# Binding a methionine-rich site on a bacterial ester cyclase

This site on a bacterial ester cyclase posed a problem of mixed chemistry. Flexible methionines and aromatic rings offered a nonpolar surface, but glutamines, carboxylates and backbone groups lay close by. A binder had to cover the former without leaving the latter deprived of both water and hydrogen-bonding partners. All structures and binding outcomes described here were predicted by computation, and none was measured.

Target sequence: MTNSEVSDQILKDFNSANWDGWKSAIADNAKMEDMATGQVAEGADACLAYAQQWKSMYPDMIGTLNNRIESGNTLVEECTWVGTNTGEIPMPDGSKIPATGKSVTVNNVLIFTFENGKMTSFKNYLDMMSMMGQLGLAG

Starting minibinder, 67 residues: SFSRKKILKMARKAFKKNEKGRKLLEKGDKVSRSEIREVVREISKENGGKYFFFFSLLFHLLLSIYS

Co-folded model of the target and the binder:
């Protein structure tokens, strides 16, 4: 499979919540970065947990690929994500922020790096301010 | 809103337990974006990286307060 074909399967598996398929496409030592905050998930299990957090808060979330640029082992992908916040938002003290019931449409850019047909890193540039506005959380 | 207040209350608890967070709370009106980013990143890591969305919300709410 080409890197683009592997990335297509990752998106398909996220959209369908096929977590066994999703995890099979990423390297054991894979790393995710949220570029606005500098938060990092290191290792395949932590990367999976990151993806699952999104689906937990937005069980119906669907991503659509709008544009892809490939250079060597790097993919740059522009995506649009649509979902409804029906899941609660966990907090570190064990309590939760109630689900808002709001639907969101947000864009991001994902930068993927591949080695030996597996994703080794992805960087997420997410329009979080737009998402917060749509959720009614921006002050 | 209720959610905004709850997020900020949790932030104050977490910041008081972290050295850089305490310094940020004491500094007040001259807190930079990079200082907020560093504290949020550090506290998120201290919590095992299990609360990415909460800490993303926190980061952006703090930017709106200190900007």
């Amino acid at each position: 499979m080409t890197n683009s074909e592997v990335s297509d399967q990752i998106l398909k598996d996220f959209n369908s919540a096929n977590w066994d398929g999703w995890k099979s496409a990423i390297a054991d030592n894979a790393k995710m970065e949220d570029m606005a905050t500098g938060q990092v998930a290191e290792g395949a299990d932590a990367c999976l947990a990151y993806a699952q957090q999104w689906k937990s808060m937005y069980p119906d979330m669907i991503g659509t690929l709008n544009n892809r640029i490939e250079s060597g082992n790097t993919l740059v992908e522009e995506c649009t994500w649509v979902g409804t916040n029906t899941g609660e938002i966990p907090m570190p003290d064990g309590s939760k922020i109630p689900a808002t019931g709001k639907s969101v449409t947000v864009n991001n850019v994902l930068i993927f790096t591949f080695e030996n047909g597996k994703m080794t890193s992805f960087k997420n540039y997410l329009d979080m301010m737009s998402m917060m506005g749509q959720l009614g959380l921006a002050g | 809103s209720f959610s905004r207040k709850k997020i900020l209350k949790m932030a104050r608890k977490a910041f008081k337990k972290n050295e850089k967070g305490r310094k940020l709370l004491e500094k007040g009106d001259k807190v930079s974006r990079s200082e907020i980013r560093e504290v949020v990143r550090e506290i998120s890591k201290e919590n095992g990286g299990k609360y990415f969305f909460f800490f993303s919300l926190l980061f952006h709410l703090l930017l709106s307060i200190y900007s």

The binder presented a run of phenylalanines, F52 to F55, on helix 4, with Y51 in the preceding loop. Its helix 3 lay along target M35 to Q39, and helix 1 approached the target loop around M91. Each round applied several substitutions to the template, meaning the best design up to that point.

## Round 1

The substitutions F2→I, F52→I and F55→H were predicted to diminish binding greatly. Binder I52 still met target Y50 and reached W54, but lacked the backbone hydrogen bonds that F52 had made to target Q39 and Q53. H55 gave up the contact with target P92, and binder S44 and S56 lost their hydrogen bonds to target Q39. Exchanging a ring for a branched side chain may have reseated helix 4 at the expense of these polar links. The starting design remained the template.

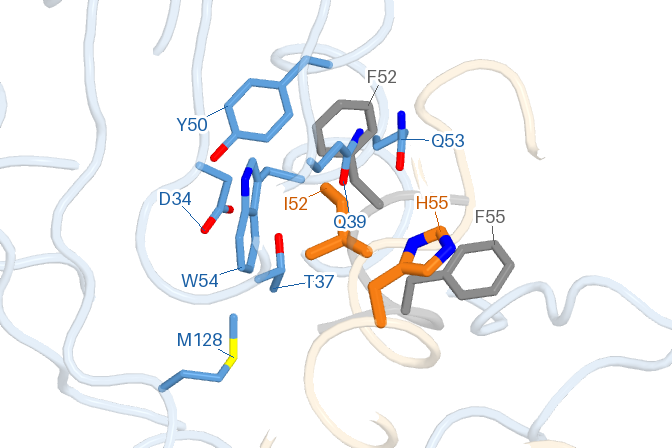
F52→I and F55→H near target T37, Q39, Y50 and W54, with old side chains gray, new ones orange and target residues blue. Dashes in these pictures mark polar contacts in a single prediction; the description keeps to bonds found in a majority of the models.

## Round 2

With F2→Y, Y51→G and L57→F, the design ranked far lower and was discarded. It could not be placed reliably on the target. In the template, Y51 had covered target P90, M91 and P92, while L57 sat among target M128, M132 and L137. Glycine removed the first surface, and phenylalanine may have crowded the second.

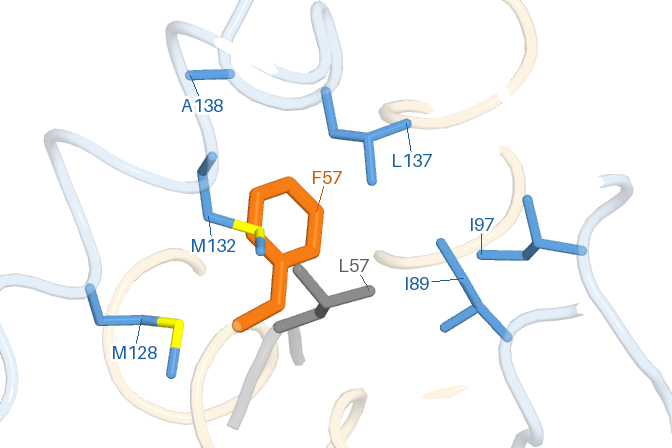
L57→F beside target M128, M132 and L137.

## Round 3

Three helix 3 substitutions, R41→M, S44→A and N47→D, made predicted binding much weaker and were not kept. M41 preserved the contact with target G38, but D47 only grazed target P92. A44 still touched target Q39 but had no hydroxyl to bond with it, and the bond from binder S56 vanished too. Depriving that glutamine of these partners was one plausible cost.

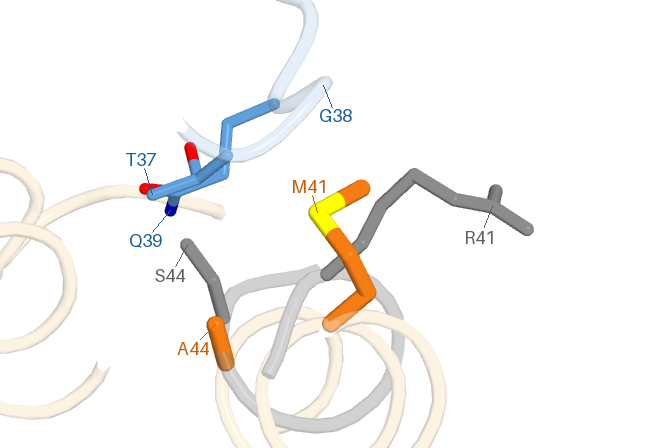
R41→M and S44→A alongside target T37, G38 and Q39.

## Round 4

The variant carrying F52→Y, F59→Y and H60→Y outperformed the template in silico and replaced it. On helix 4, Y52 kept the backbone bonds to target Q39 and Q53, added a hydrogen bond to target D34, and now met target W54 and M128. Y59 rested on target T37, and Y60 on target M128 and M129, whose polarizable sulfur atoms generally suit aromatic rings. Binder K13 also gained a salt bridge to target D93 as other helix 1 contacts fell away. No single substitution could be credited.

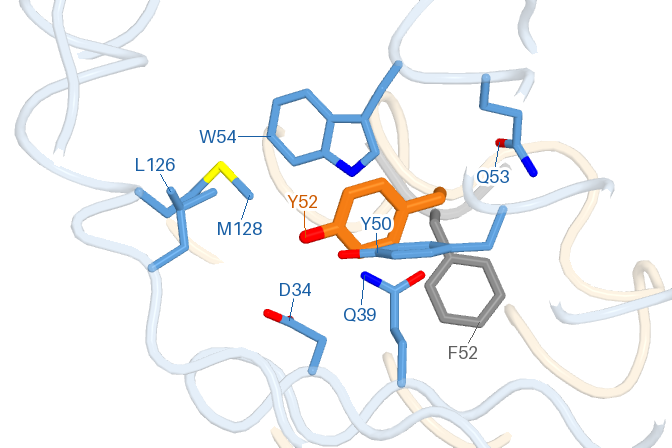
F52→Y among target D34, Q39, Y50, W54 and M128.

## Round 5

Combining F2→H, R37→V, N47→G and Y51→R gave a far lower ranking, so the round 4 template stood. No dependable binding geometry emerged. Valine could not reproduce the hydrogen bonds from binder R37 to the backbone of target M35 and A36. Binder N47 and Y51 had both leaned on target P92, and glycine and arginine were probably poorer partners for its ring.

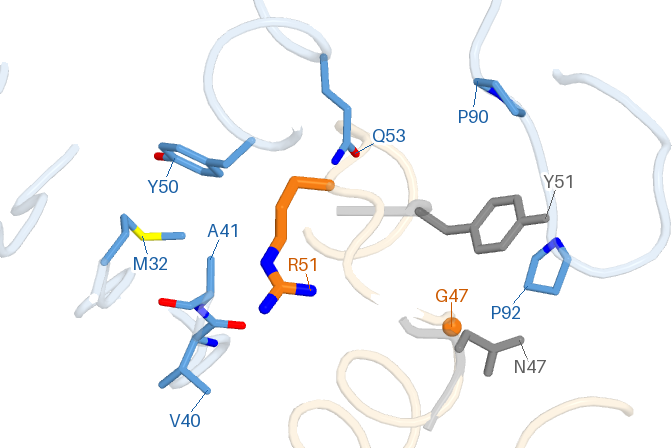
Y51→R and N47→G near target Q53, P90 and P92, with the variant superimposed on the template's pose.

## Round 6

F2→M, S3→D, F55→Y and Y60→F together underperformed in silico and were dropped. M2 settled against target L137, D3 made no lasting contact, and Y55 stayed on target P92. F60 retained target M129 but traded M128 for A138. Binder K6 replaced K13 as the salt-bridge partner of target D93. These mixed gains and losses offered no clear explanation.

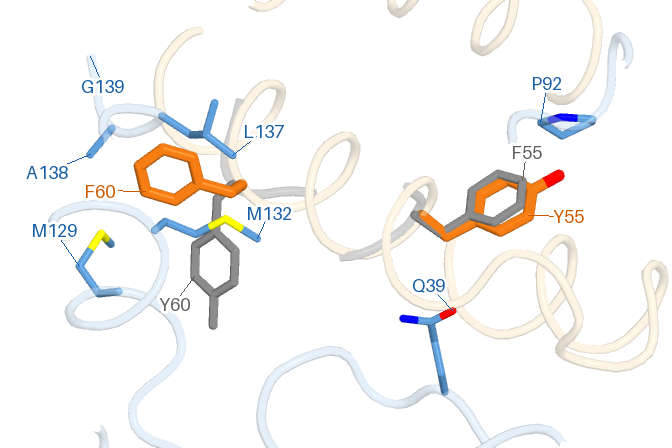
Y60→F and F55→Y with target P92, M129, M132 and A138.

## Round 7

Predicted binding was weaker after R41→T, K45→R, K50→Q and L61→M, and the template was retained. T41 touched target G38 and Q39, while the other substituted positions had little target contact before or after. The cost may have been indirect, since binder K13 lost its salt bridge to target D93 and binder N47 left target P92.

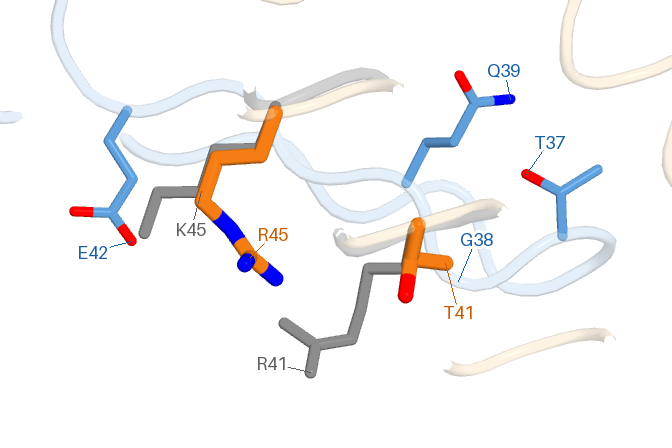
R41→T and K45→R near target G38, Q39 and E42.

## Round 8

The substitutions V40→F, Y52→F, Y59→F and S64→L were predicted to boost binding, and all were carried into a new template. L64 extended the nonpolar face of helix 4 to target A138, where serine had made no steady contact. F40, on helix 3, only brushed target T37 and Q39, and F59 stayed on target T37.

F52 lost the hydrogen bond to target D34 but kept its packing and backbone bonds, suggesting that the hydroxyl was dispensable. Binder S44 switched its hydrogen bond from target Q39 to the backbone of target V40. The added nonpolar surface may have helped, although its effect was not isolated.

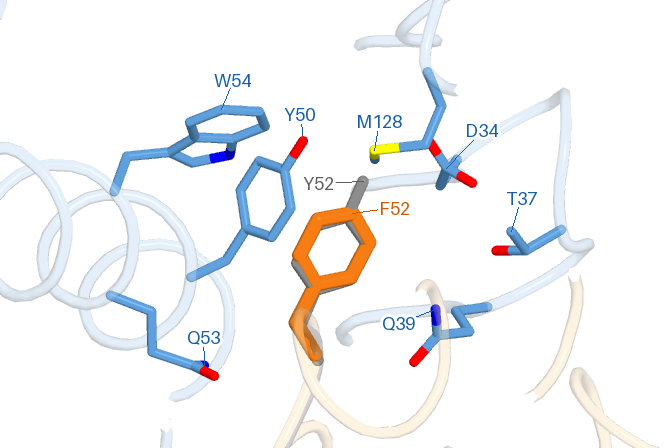
Y52→F among target D34, Q39, Y50 and W54.

## Round 9

A design with R33→L, G49→H and F54→L ranked far below the new template and was set aside. Its position on the target was uncertain. Binder G49 had made a backbone hydrogen bond to target Q53, possibly using a loop conformation that histidine adopts less easily. Leucine also offered less flat surface than F54 had laid against target M91 and P92.

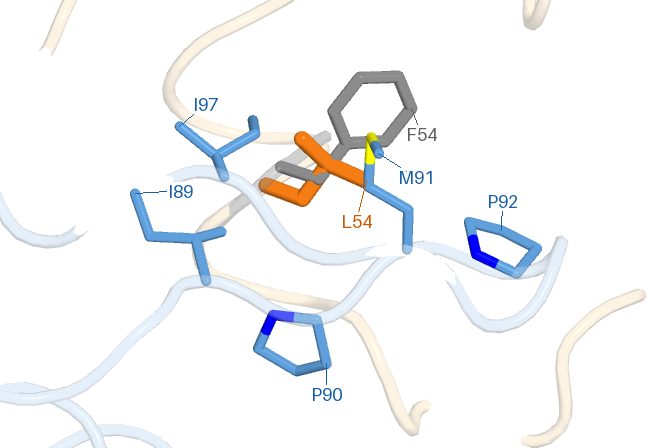
F54→L beside target P90, M91 and P92.

## Round 10

R33→H, K45→D and Y60→Q sharply diminished predicted binding, leaving the template unchanged. The complex could not be modelled with confidence. Binder K45 had paired with target E42, so aspartate may have turned attraction into repulsion. Glutamine put a polar amide in place of the ring that had covered target M128 and M129.

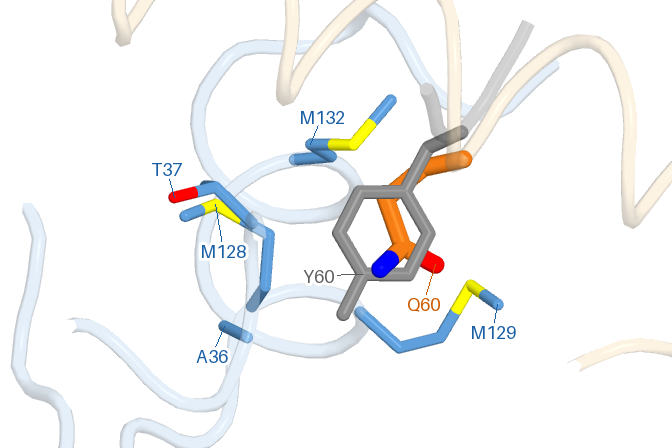
Y60→Q near target M128, M129 and M132.

## Round 11

The set K45→R, G49→Q, Y51→K and F52→T underperformed by a wide margin in silico and was not adopted. No convincing docked arrangement was found. Binder G49, Y51 and F52 had each bonded to target Q53 through the backbone. Such bonds need no particular side chain, but the glycine and the rings probably held the chain in position to make them.

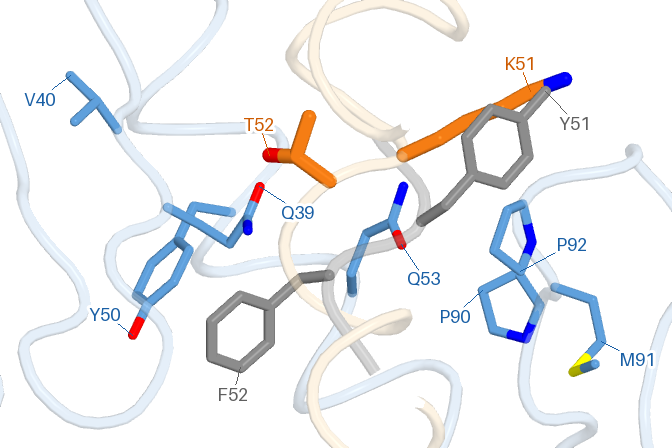
F52→T and Y51→K with target Y50, Q53, P90 and P92.

## Round 12

After F40→L, F52→R, F54→Y and L57→F, predicted binding was much weaker, and the template stayed. The new contacts were too uncertain to interpret. Arginine would have brought a charge, costly to strip of water, to the place where F52 met target Y50, W54 and M128. The larger Y54 and F57 might also have fitted poorly against the target's methionines.

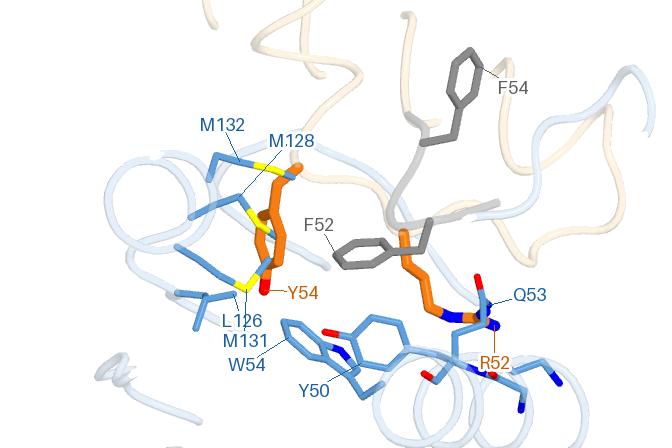
F54→Y and F52→R with target Y50, W54 and M128, the variant overlaid on the template's pose.

## Round 13

Introducing R37→P, F52→R, F54→M and F59→S lowered the ranking greatly, and none was kept. The model settled on no trustworthy placement. Proline removed the side chain that had bonded to the backbone of target M35, and may have distorted helix 3. Helix 4 simultaneously lost the rings that had faced target Y50, P92 and T37.

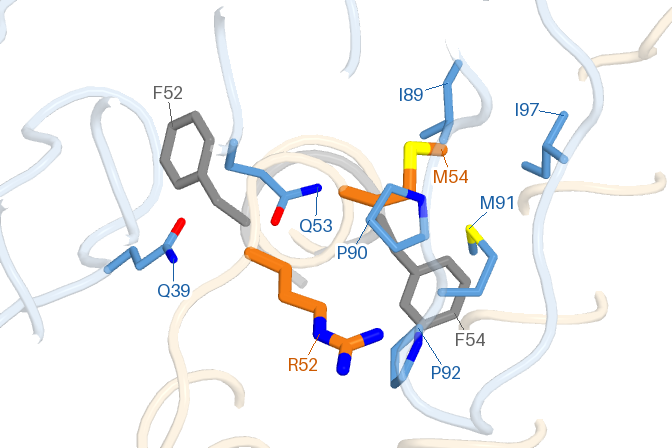
F52→R and F54→M near target Q39, Q53, M91 and P92.

## Round 14

R37→S, S44→H, Y51→F and F53→M were predicted to diminish binding substantially, so the template held. S37 did not bond to the backbone of target M35, although H44 found a hydrogen bond to target Q39. F51 still covered target P90 to P92 but lost its backbone bond to target Q53. M53 kept target W54 and M57 and gained I89, while leaving Q53, Y58 and M131. Staying nonpolar at these last two positions was apparently not enough to preserve the fit.

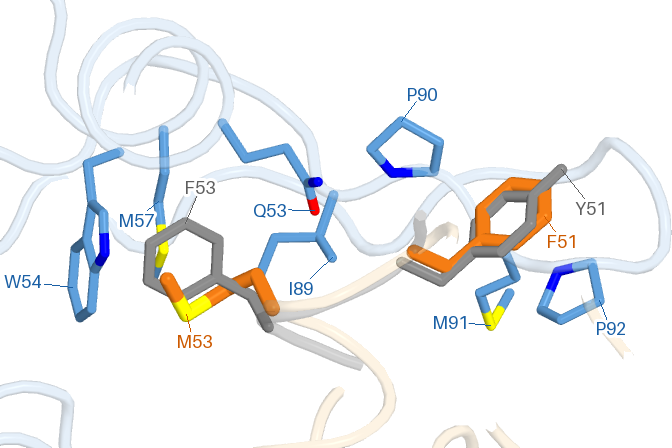
F53→M and Y51→F among target Q53, W54, M57 and P92.

## Round 15

The combination of R33→K, S44→Q, F59→M and L61→I ranked far lower and was also discarded. Q44 lay against target T37, whereas serine had touched target Q39 and bonded to target V40. M59 had no stable partner, and binder R37 lost its hold on target M35 and T37. The longer side chain at binder position 44 may have displaced helix 3.

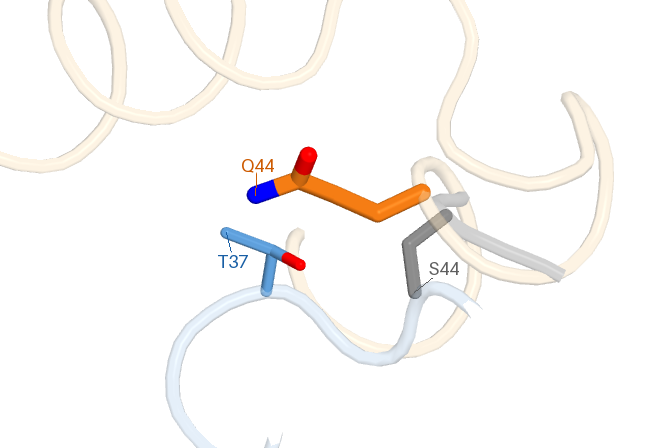
S44→Q beside target T37, with the template superimposed on the variant's pose.

## Round 16

With R41→T, Y51→V and S56→L, the variant underperformed heavily in silico and did not replace the template. Its binding mode was unresolved. Threonine could not sustain the salt bridge from binder R41 to target E33, and valine offered less surface to target P90 to P92. Leucine removed the small hydroxyl-bearing side chain that had bonded to target Q39. Any of these losses could have contributed.

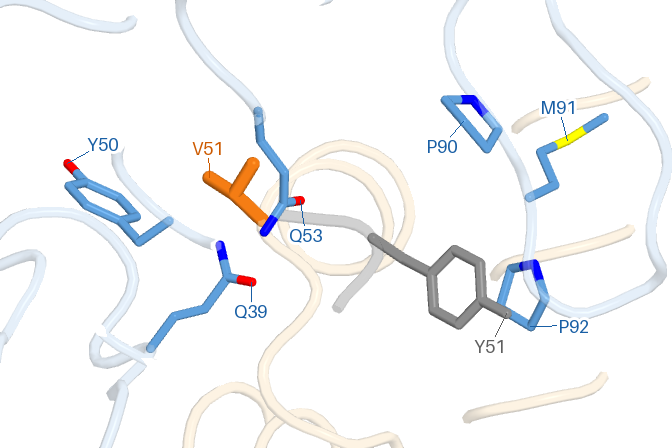
Y51→V near target Q53, P90, M91 and P92, with the variant placed on the template's pose.

## The resulting design

The round 8 design was the best overall and ranked far higher than the start, with a confidently predicted interface. Because binder positions 52 and 59 had returned to phenylalanine, its net substitutions were V40→F, H60→Y and S64→L.

Final sequence: SFSRKKILKMARKAFKKNEKGRKLLEKGDKVSRSEIREVFREISKENGGKYFFFFSLLFYLLLLIYS

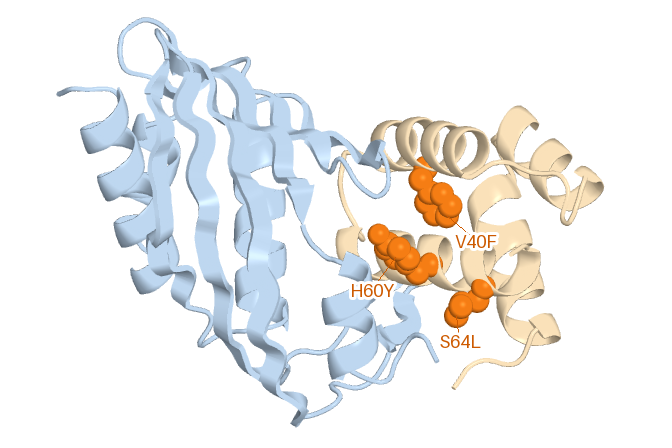
The whole final complex, with the target pale blue, the binder pale orange and side chains that differ from the start shown as orange spheres.

## What the predictions favored

The predictions favored an aromatic cluster at the start of binder helix 4. Phenylalanine or tyrosine at position 52 met target Y50 and W54, F53 lay against target W54 and M57, and Y51, F54 and F55 gathered around target P92. Further along, F59 covered target T37, L57 and Y60 covered the target's methionines, and L64 reached target A138.

Around this cluster, the favored binder supplied polar partners. Small serines at positions 44 and 56 bonded to target V40 and Q39, R37 to the backbone of target M35, and the backbone of G49, Y51 and F52 to target Q53. Binder K13, R41 and K45 paired with target D93, E33 and E42, respectively.

Since substitutions always came in groups, preferences at individual positions remained inferences. Taken together, the predictions argued against replacing the binder's central rings with small, aliphatic or charged side chains, enlarging its interfacial serines, or removing the basic residues that faced the target's carboxylates and backbone.